Mutating a minibinder against a Gilliamella CDI immunity protein

The target was a CDI immunity protein domain-containing protein from Gilliamella.

Target sequence: MSNKIEWLSKVEKYIIENGGVDLYYLLETMYNEEKMNFLQFIYDASRGIGCDVHEGLGYALDQDYDSPDDFKNVDFYVGEMDSSELTPQHFVELMQVISDSYIDAHPKDKASIEHYMSKLRERYS

Starting binder sequence: SEEILRQLEEYEQQQRQRIEDYYQLRLEYEGANDPEAAQEILDEYEERLEEFENFMDRVFRLFRQ

The two are predicted to dock like this:
Amino acid sequence: MSNKIEWLSKVEKYIIENGGVDLYYLLETMYNEEKMNFLQFIYDASRGIGCDVHEGLGYALDQDYDSPDDFKNVDFYVGEMDSSELTPQHFVELMQVISDSYIDAHPKDKASIEHYMSKLRERYS
Amino acid sequence: SEEILRQLEEYEQQQRQRIEDYYQLRLEYEGANDPEAAQEILDEYEERLEEFENFMDRVFRLFRQ
């Protein structure tokens, strides 16, 4: 794949400027590995479930913890947990920006994405 | 603009170190006394580092004036 994902690249600068460089890298890596399924990604996030893209690269949400109450910030990892300043609320706002761009490119998925974003927003309100 | 470039430089340094640390641990755990596993881990390390470096190069170009 030499072409960028237009719907993701449209928001690249904004996401990176606003504390989302790890999130953007994760999504781009999913695309480059031919594993991009944004519907599945946001569905899992709405349930508090992160993902692994490949060995050692992924992110975690509350249901990935043995005790979900230990979840404080959205952690993007390469092998080890890092101190993250990305709060769950800020993660939701970044996901909204990405989702809006995805919907513009995939209008048939609008209802599903809006439903999952509503669940995600409720989860980390 | 210059603040975001400074933050990205710090991010790049931190992420490079995390990648290196992770693969060093894998070599120690999975590669000890297993030369085929060790070579696969080294090959994967080089691929992951190159992917990250290419990403950061593009990001720096995006934010440079």

Every structure and binding effect described here was computed, not measured.

The first variant combined Arg48→Leu and Phe63→Met on the binder's second helix. Arg48 had formed a salt bridge with target Glu33 and a hydrogen bond to His54, while Phe63 lay against target Lys13, Ile16 and Glu17. Predicted affinity came back sharply down. The binder could not be placed reliably, and the damage could not be assigned to either mutation. The starting sequence remained the working design.

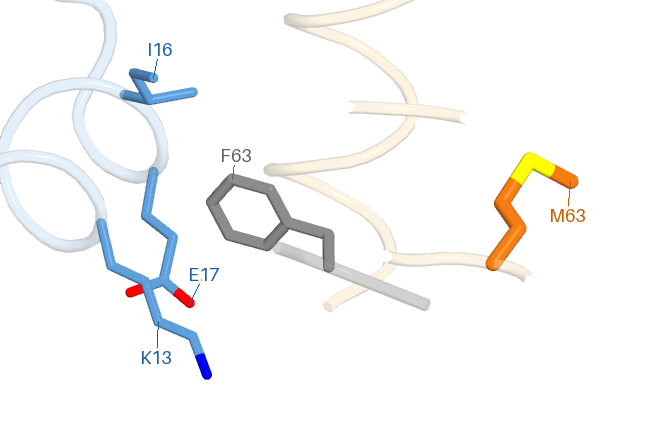
Phe63→Met overlaid on the earlier pose, with the old side chain gray, the new one orange, and target Lys13, Ile16 and Glu17 blue. Dashes in these pictures mark polar contacts in a single prediction; the description keeps to bonds found in a majority of the models.

Next came Asp21→Arg and Leu25→Arg on the first helix, where neither original residue had a steady hold on the target. When both went in, predicted affinity rose. Each arginine formed a salt bridge with target Glu80, while binder Arg18 gained a hydrogen bond to the Glu80 backbone and binder Arg26 paired with target Glu55. Added positive charge probably suited this acidic loop region, though neither mutation was tested alone. This became the working design.

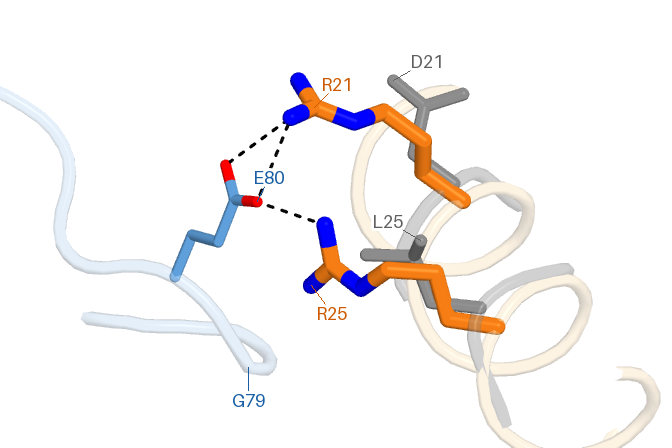
Asp21→Arg and Leu25→Arg beside target Gly79 and Glu80.

Phe63→Leu replaced the ring resting on target Lys13, Ile16 and Glu17. Predicted affinity stayed about the same, and the mutation was not kept. Leucine retained Lys13 and Glu17 but lost Ile16, suggesting that a smaller hydrophobic side chain could serve on this target helix.

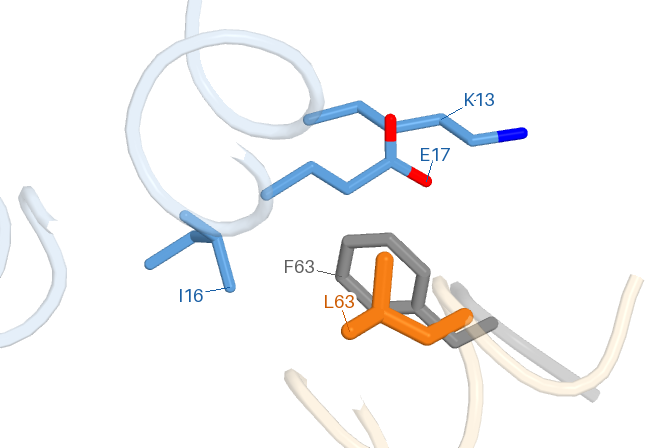
Phe63→Leu with target Lys13, Ile16 and Glu17.

Arg48→Met removed the charged group that engaged target Glu33 and His54. What followed was weaker modelled binding, so arginine stayed. Methionine packed against target His54, Leu57 and Val78, but this nonpolar contact apparently did not repay the loss of the salt bridge.

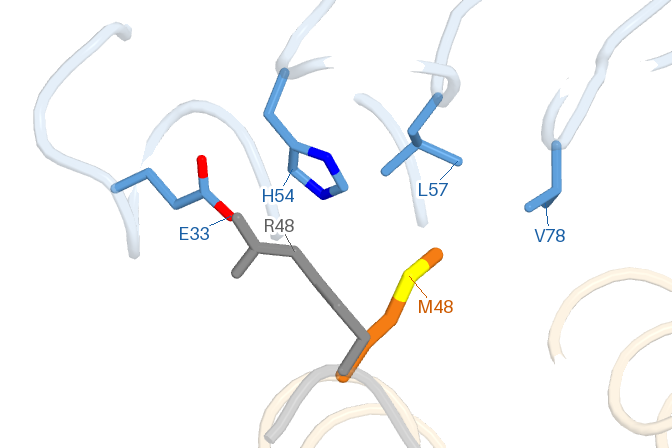
Arg48→Met among target Glu33, His54, Leu57 and Val78.

Phe63→Ile returned to the ring on target Lys13, Ile16 and Glu17. With isoleucine in place, the binder was predicted to match the working design, which was retained. The new side chain kept Ile16 and Glu17 and let go of Lys13, again implying that the exact hydrophobic shape mattered little here. Binder Arg48 also lost its hydrogen bond to target His54, at no evident cost.

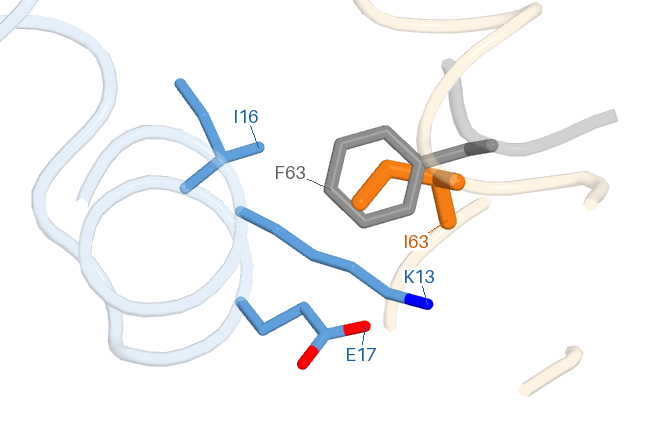
Phe63→Ile with target Lys13, Ile16 and Glu17.

Tyr11→Val and Arg21→Ile were made together on the first helix. Tyr11 had packed against target Val21 and Asp22, hydrogen bonding to the latter, and Arg21 had paired with target Glu80. Computed affinity was far down, and both mutations were dropped. Valine reached only target Val21, while isoleucine lay against target Met81. Two polar links to target carboxylates had gone at once, and either or both could have mattered.

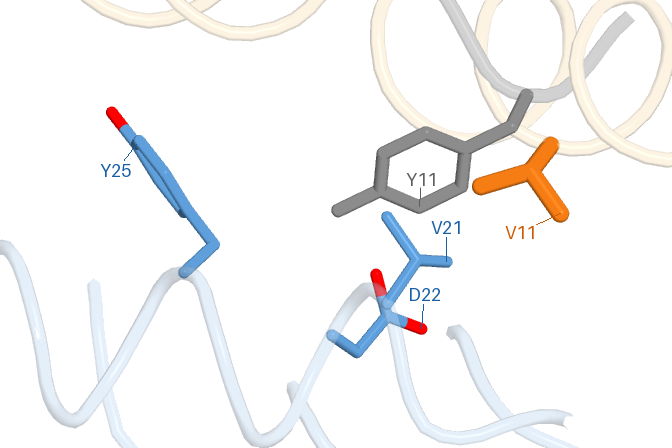
Tyr11→Val near target Val21, Asp22 and Tyr25.

Arg48→Leu was then tried alone, again replacing the partner of target Glu33 and His54. When leucine went in, predicted affinity fell, and the variant was set aside. Leucine only grazed target Tyr25 and His54. As with methionine, the missing salt bridge was the likely cause, since a neutral hydrophobic side chain offers a glutamate little.

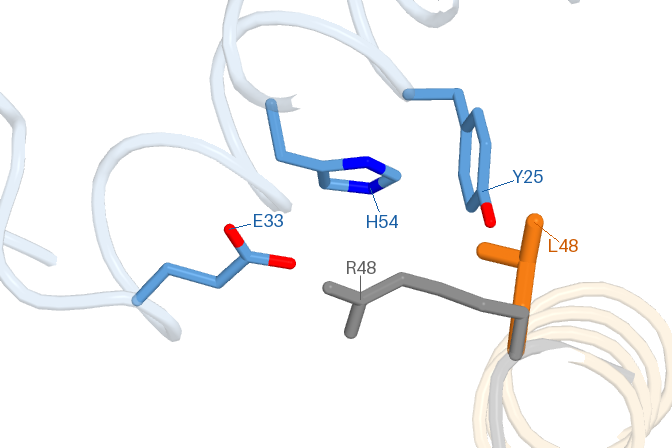
Arg48→Leu near target Tyr25, Glu33 and His54.

Arg18→Met changed a first-helix residue that hydrogen bonded to the backbone of target Phe76 and Glu80 and lay against Val78 and Asp82. Predicted affinity went down steeply, so Arg18 stayed. There was no trustworthy complex to inspect. Methionine keeps much of arginine's length, so the charged, hydrogen-bonding tip was probably what this acidic stretch required.

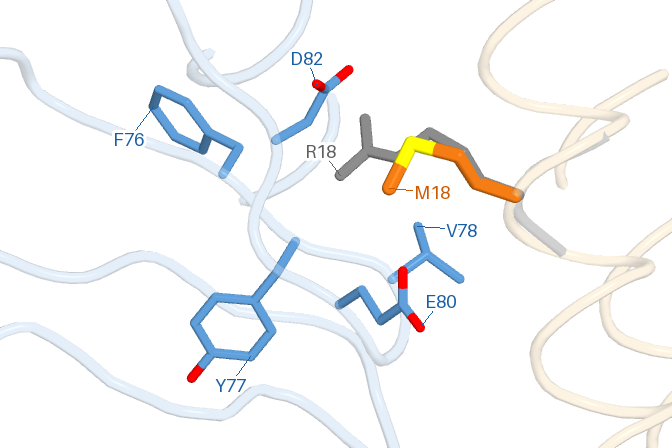
Arg18→Met overlaid on the earlier pose, with target Phe76, Tyr77, Val78, Glu80 and Asp82.

Tyr22→Phe took the hydroxyl off a first-helix ring lying on target loop residues Glu55, Gly56 and Gly79. The change had no net effect on predicted binding and was not adopted. Phenylalanine kept all three contacts and added target Val78. Glycines leave the backbone accessible to a flat ring, and that packing seemed to matter more than the hydroxyl.

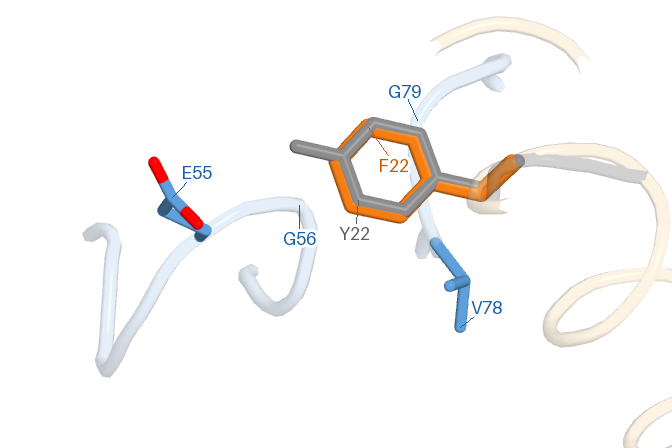
Tyr22→Phe with target Glu55, Gly56, Val78 and Gly79.

Tyr11→Pro replaced the tyrosine that touched target Val21 and hydrogen bonded to Asp22. With proline in place, the binder was predicted to underperform the working design, and tyrosine was kept. Proline, like valine before it, contacted only Val21. Losing Asp22 was a plausible cost in both variants, and proline may also have strained the helix.

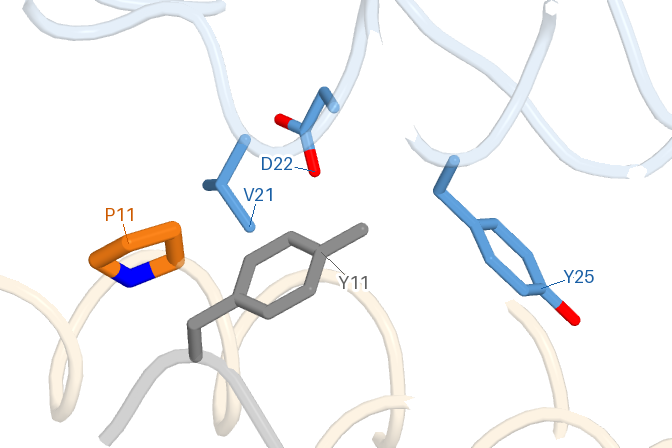
Tyr11→Pro near target Val21, Asp22 and Tyr25.

Arg21→Asn exchanged one of the two arginines paired with target Glu80. Computed affinity came back flat, leaving the working design unchanged. Asparagine made no lasting target contact, so this salt bridge looked dispensable while binder Arg25 remained. Binder Arg18 also lost both hydrogen bonds to the target backbone, which suggested that those bonds alone did not explain its importance.

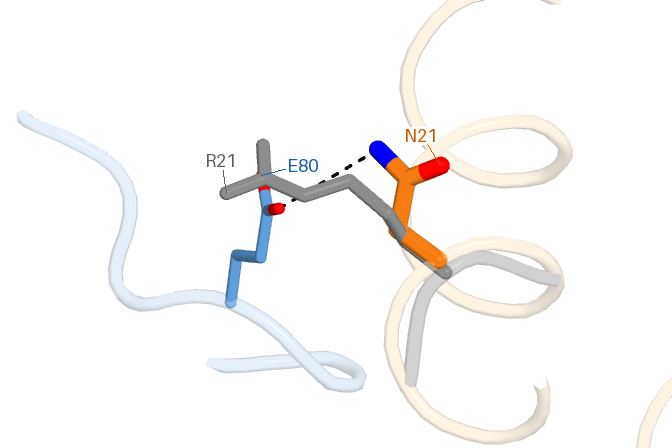
Arg21→Asn beside target Glu80.

Glu51→Asp shortened a second-helix side chain that sat close to the like charge of target Glu33. When aspartate went in, predicted affinity held, and the mutation was not carried forward. The new residue just brushed target Tyr25. Any relief of repulsion was apparently too small to matter.

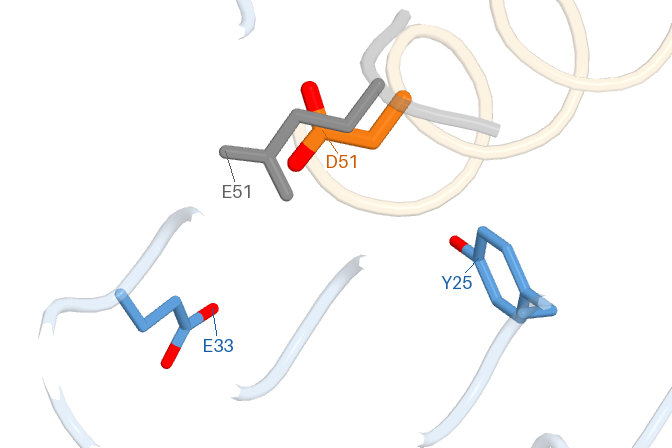
Glu51→Asp near target Tyr25 and Glu33.

Phe52→Tyr added a hydroxyl to the second-helix ring packed against target Tyr25. Predicted affinity went down, so phenylalanine stayed. Tyrosine kept that contact and reached target Val78. Binder Arg48 lost its hydrogen bond to target His54, but that loss had been tolerated before, so the contacts gave no clear explanation. Partial burial of the hydroxyl was one possibility.

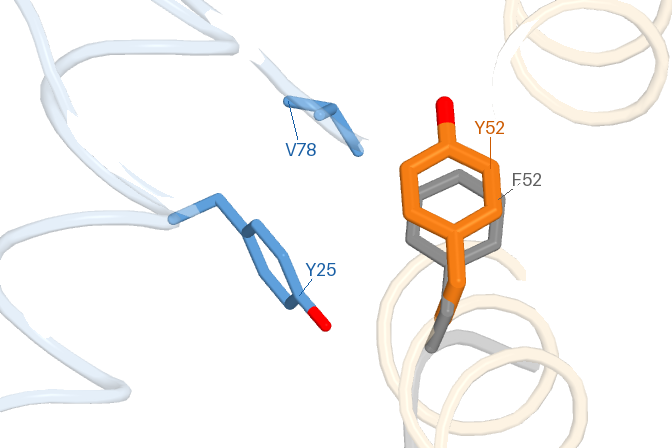
Phe52→Tyr with target Tyr25 and Val78.

Arg25→Tyr and Phe55→Tyr changed one position on each helix. Arg25 had paired with target Glu80, and Phe55 had nestled among target Val21, Tyr24, Tyr25 and Glu28. The result was impaired modelled binding, and neither was kept. Binder Tyr25 found no steady partner, while binder Tyr55 hydrogen bonded to the backbone of target Val21 but lost Glu28. The cost could have come from the missing salt bridge, the altered ring packing, or both.

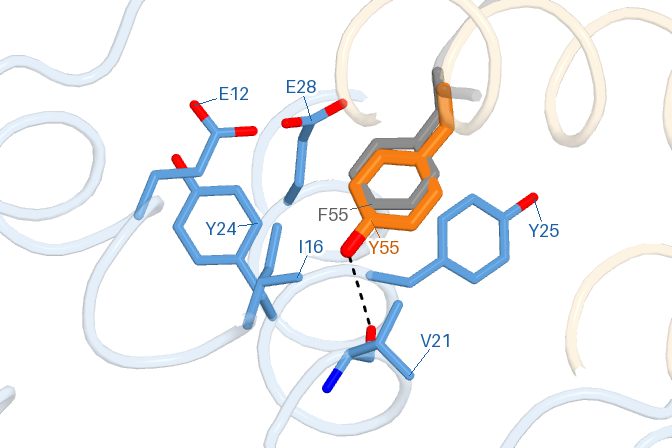
Phe55→Tyr among target Val21, Tyr24, Tyr25 and Glu28.

Gln15→Asn shortened a first-helix amide that only skimmed target Asp22 and Val78. With asparagine in place, the binder matched the working design in predicted affinity and did not replace it. Asparagine packed against Val78, but a polar amide probably gained little from a nonpolar neighbor.

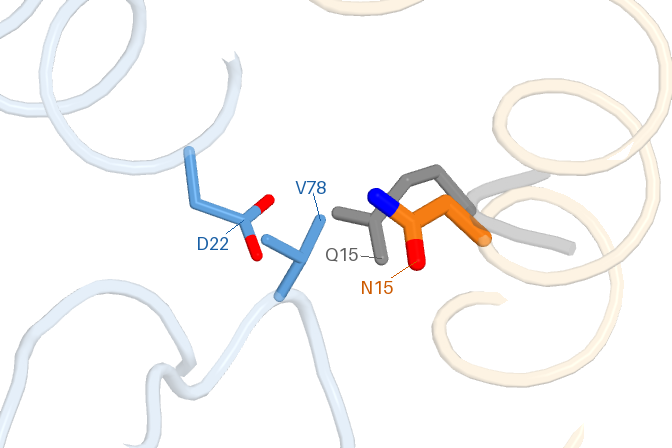
Gln15→Asn near target Asp22 and Val78.

Phe52→Leu and Phe55→Leu replaced both rings that met target Tyr25, the second of which also touched Val21, Tyr24 and Glu28. Computed affinity was heavily down, and the variant was discarded. No dependable binding arrangement emerged. Two leucines may have been too small to cover this aromatic part of the target helix, although their effects could not be separated.

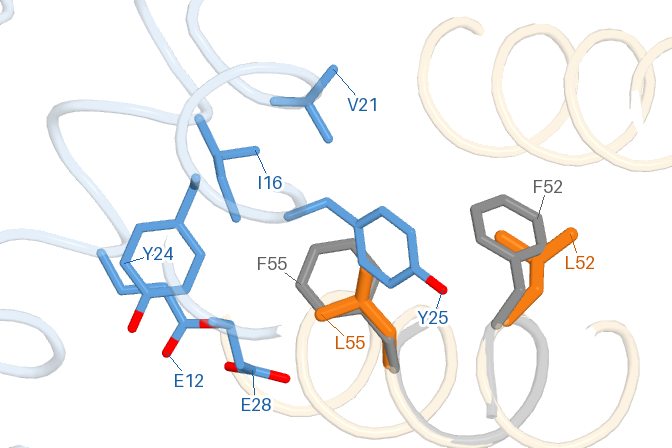
Phe52→Leu and Phe55→Leu overlaid on the earlier pose, with target Val21, Tyr24, Tyr25 and Glu28.

Arg58→Phe replaced a second-helix arginine that formed salt bridges with both target Glu12 and Glu28. When phenylalanine went in, predicted affinity fell a long way, so arginine was retained. The binder's position became too uncertain to read contacts from. Most likely the ring left two neighboring carboxylates without their shared countercharge.

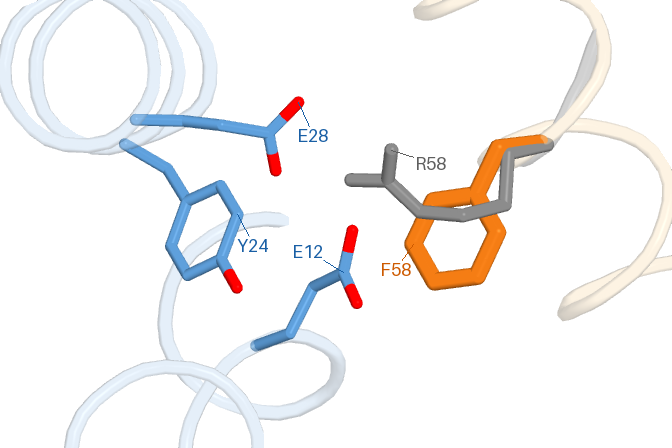
Arg58→Phe overlaid on the earlier pose, with target Glu12, Tyr24 and Glu28.

Ile19→Phe enlarged a first-helix residue resting on target Val78. Predicted affinity stayed much the same, and isoleucine was kept. The ring also touched only Val78, so the extra bulk appeared to be accommodated without finding a new partner.

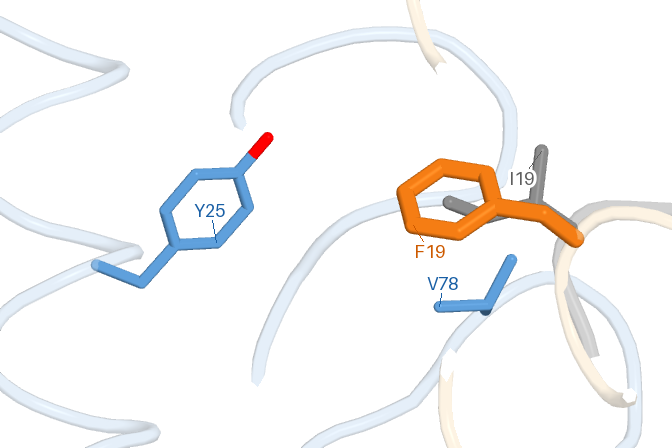
Ile19→Phe near target Tyr25 and Val78.

Gln15→Thr revisited the glutamine in glancing contact with target Asp22 and Val78. What followed was enhanced predicted binding, and this variant became the working design. Threonine packed against Val78, while binder Arg18 gained packing and a backbone-to-backbone hydrogen bond with target Glu80. Asparagine had also reached Val78 without benefit, so that contact alone was not the explanation. Threonine's methyl group may have suited the valine better and let the neighboring target loop settle against the helix.

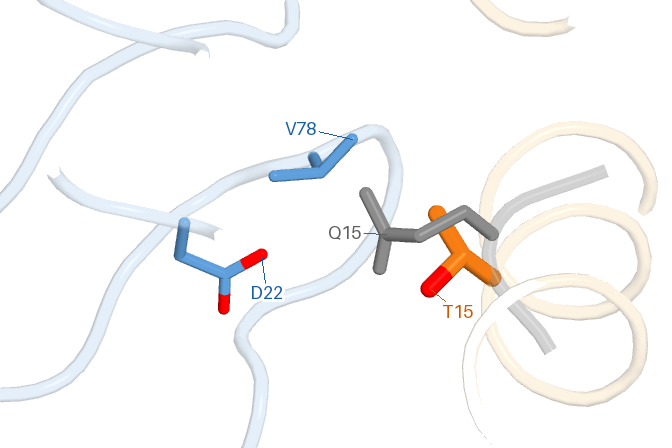
Gln15→Thr near target Asp22 and Val78.

The best design overall carried Gln15→Thr, Asp21→Arg and Leu25→Arg. It was predicted to bind far better than the starting binder, with a confidently modelled interface.

Final binder sequence: SEEILRQLEEYEQQTRQRIERYYQRRLEYEGANDPEAAQEILDEYEERLEEFENFMDRVFRLFRQ

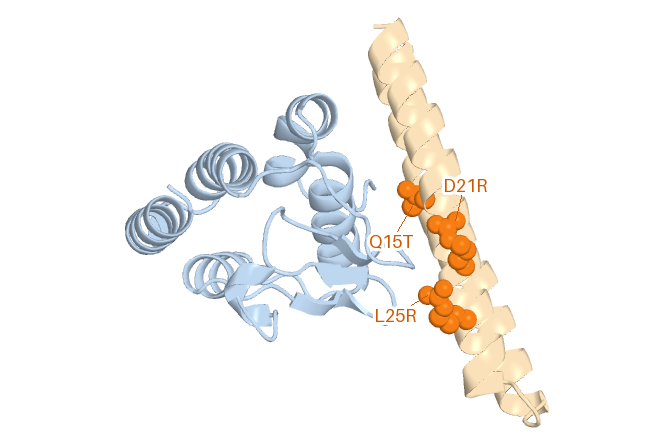
The final complex, with the target pale blue, the binder pale orange and the side chains that differ from the start as orange spheres.

Taken together, the predictions favored a binder that met this acidic target with arginines arranged around an aromatic core. Binder Arg18 beside target Asp82, Arg48 at Glu33, and Arg58 between Glu12 and Glu28 each fared worse with a hydrophobic replacement. Positive charge facing target Glu80 was also favored, though binder Arg21 could give way to asparagine while Arg25 remained. In the core, the models preferred phenylalanines at binder positions 52 and 55 against target Tyr25, a tyrosine at 11 able to reach target Asp22, and a small, branched threonine at 15 against target Val78.

Other binder positions were more forgiving in the predictions, with 63 accepting leucine or isoleucine, 19 and 22 accepting phenylalanine, and 51 accepting aspartate. The changes to avoid were removing the charge at 18, 48 or 58, putting proline at 11, adding a hydroxyl at 52, and shrinking both central phenylalanines together.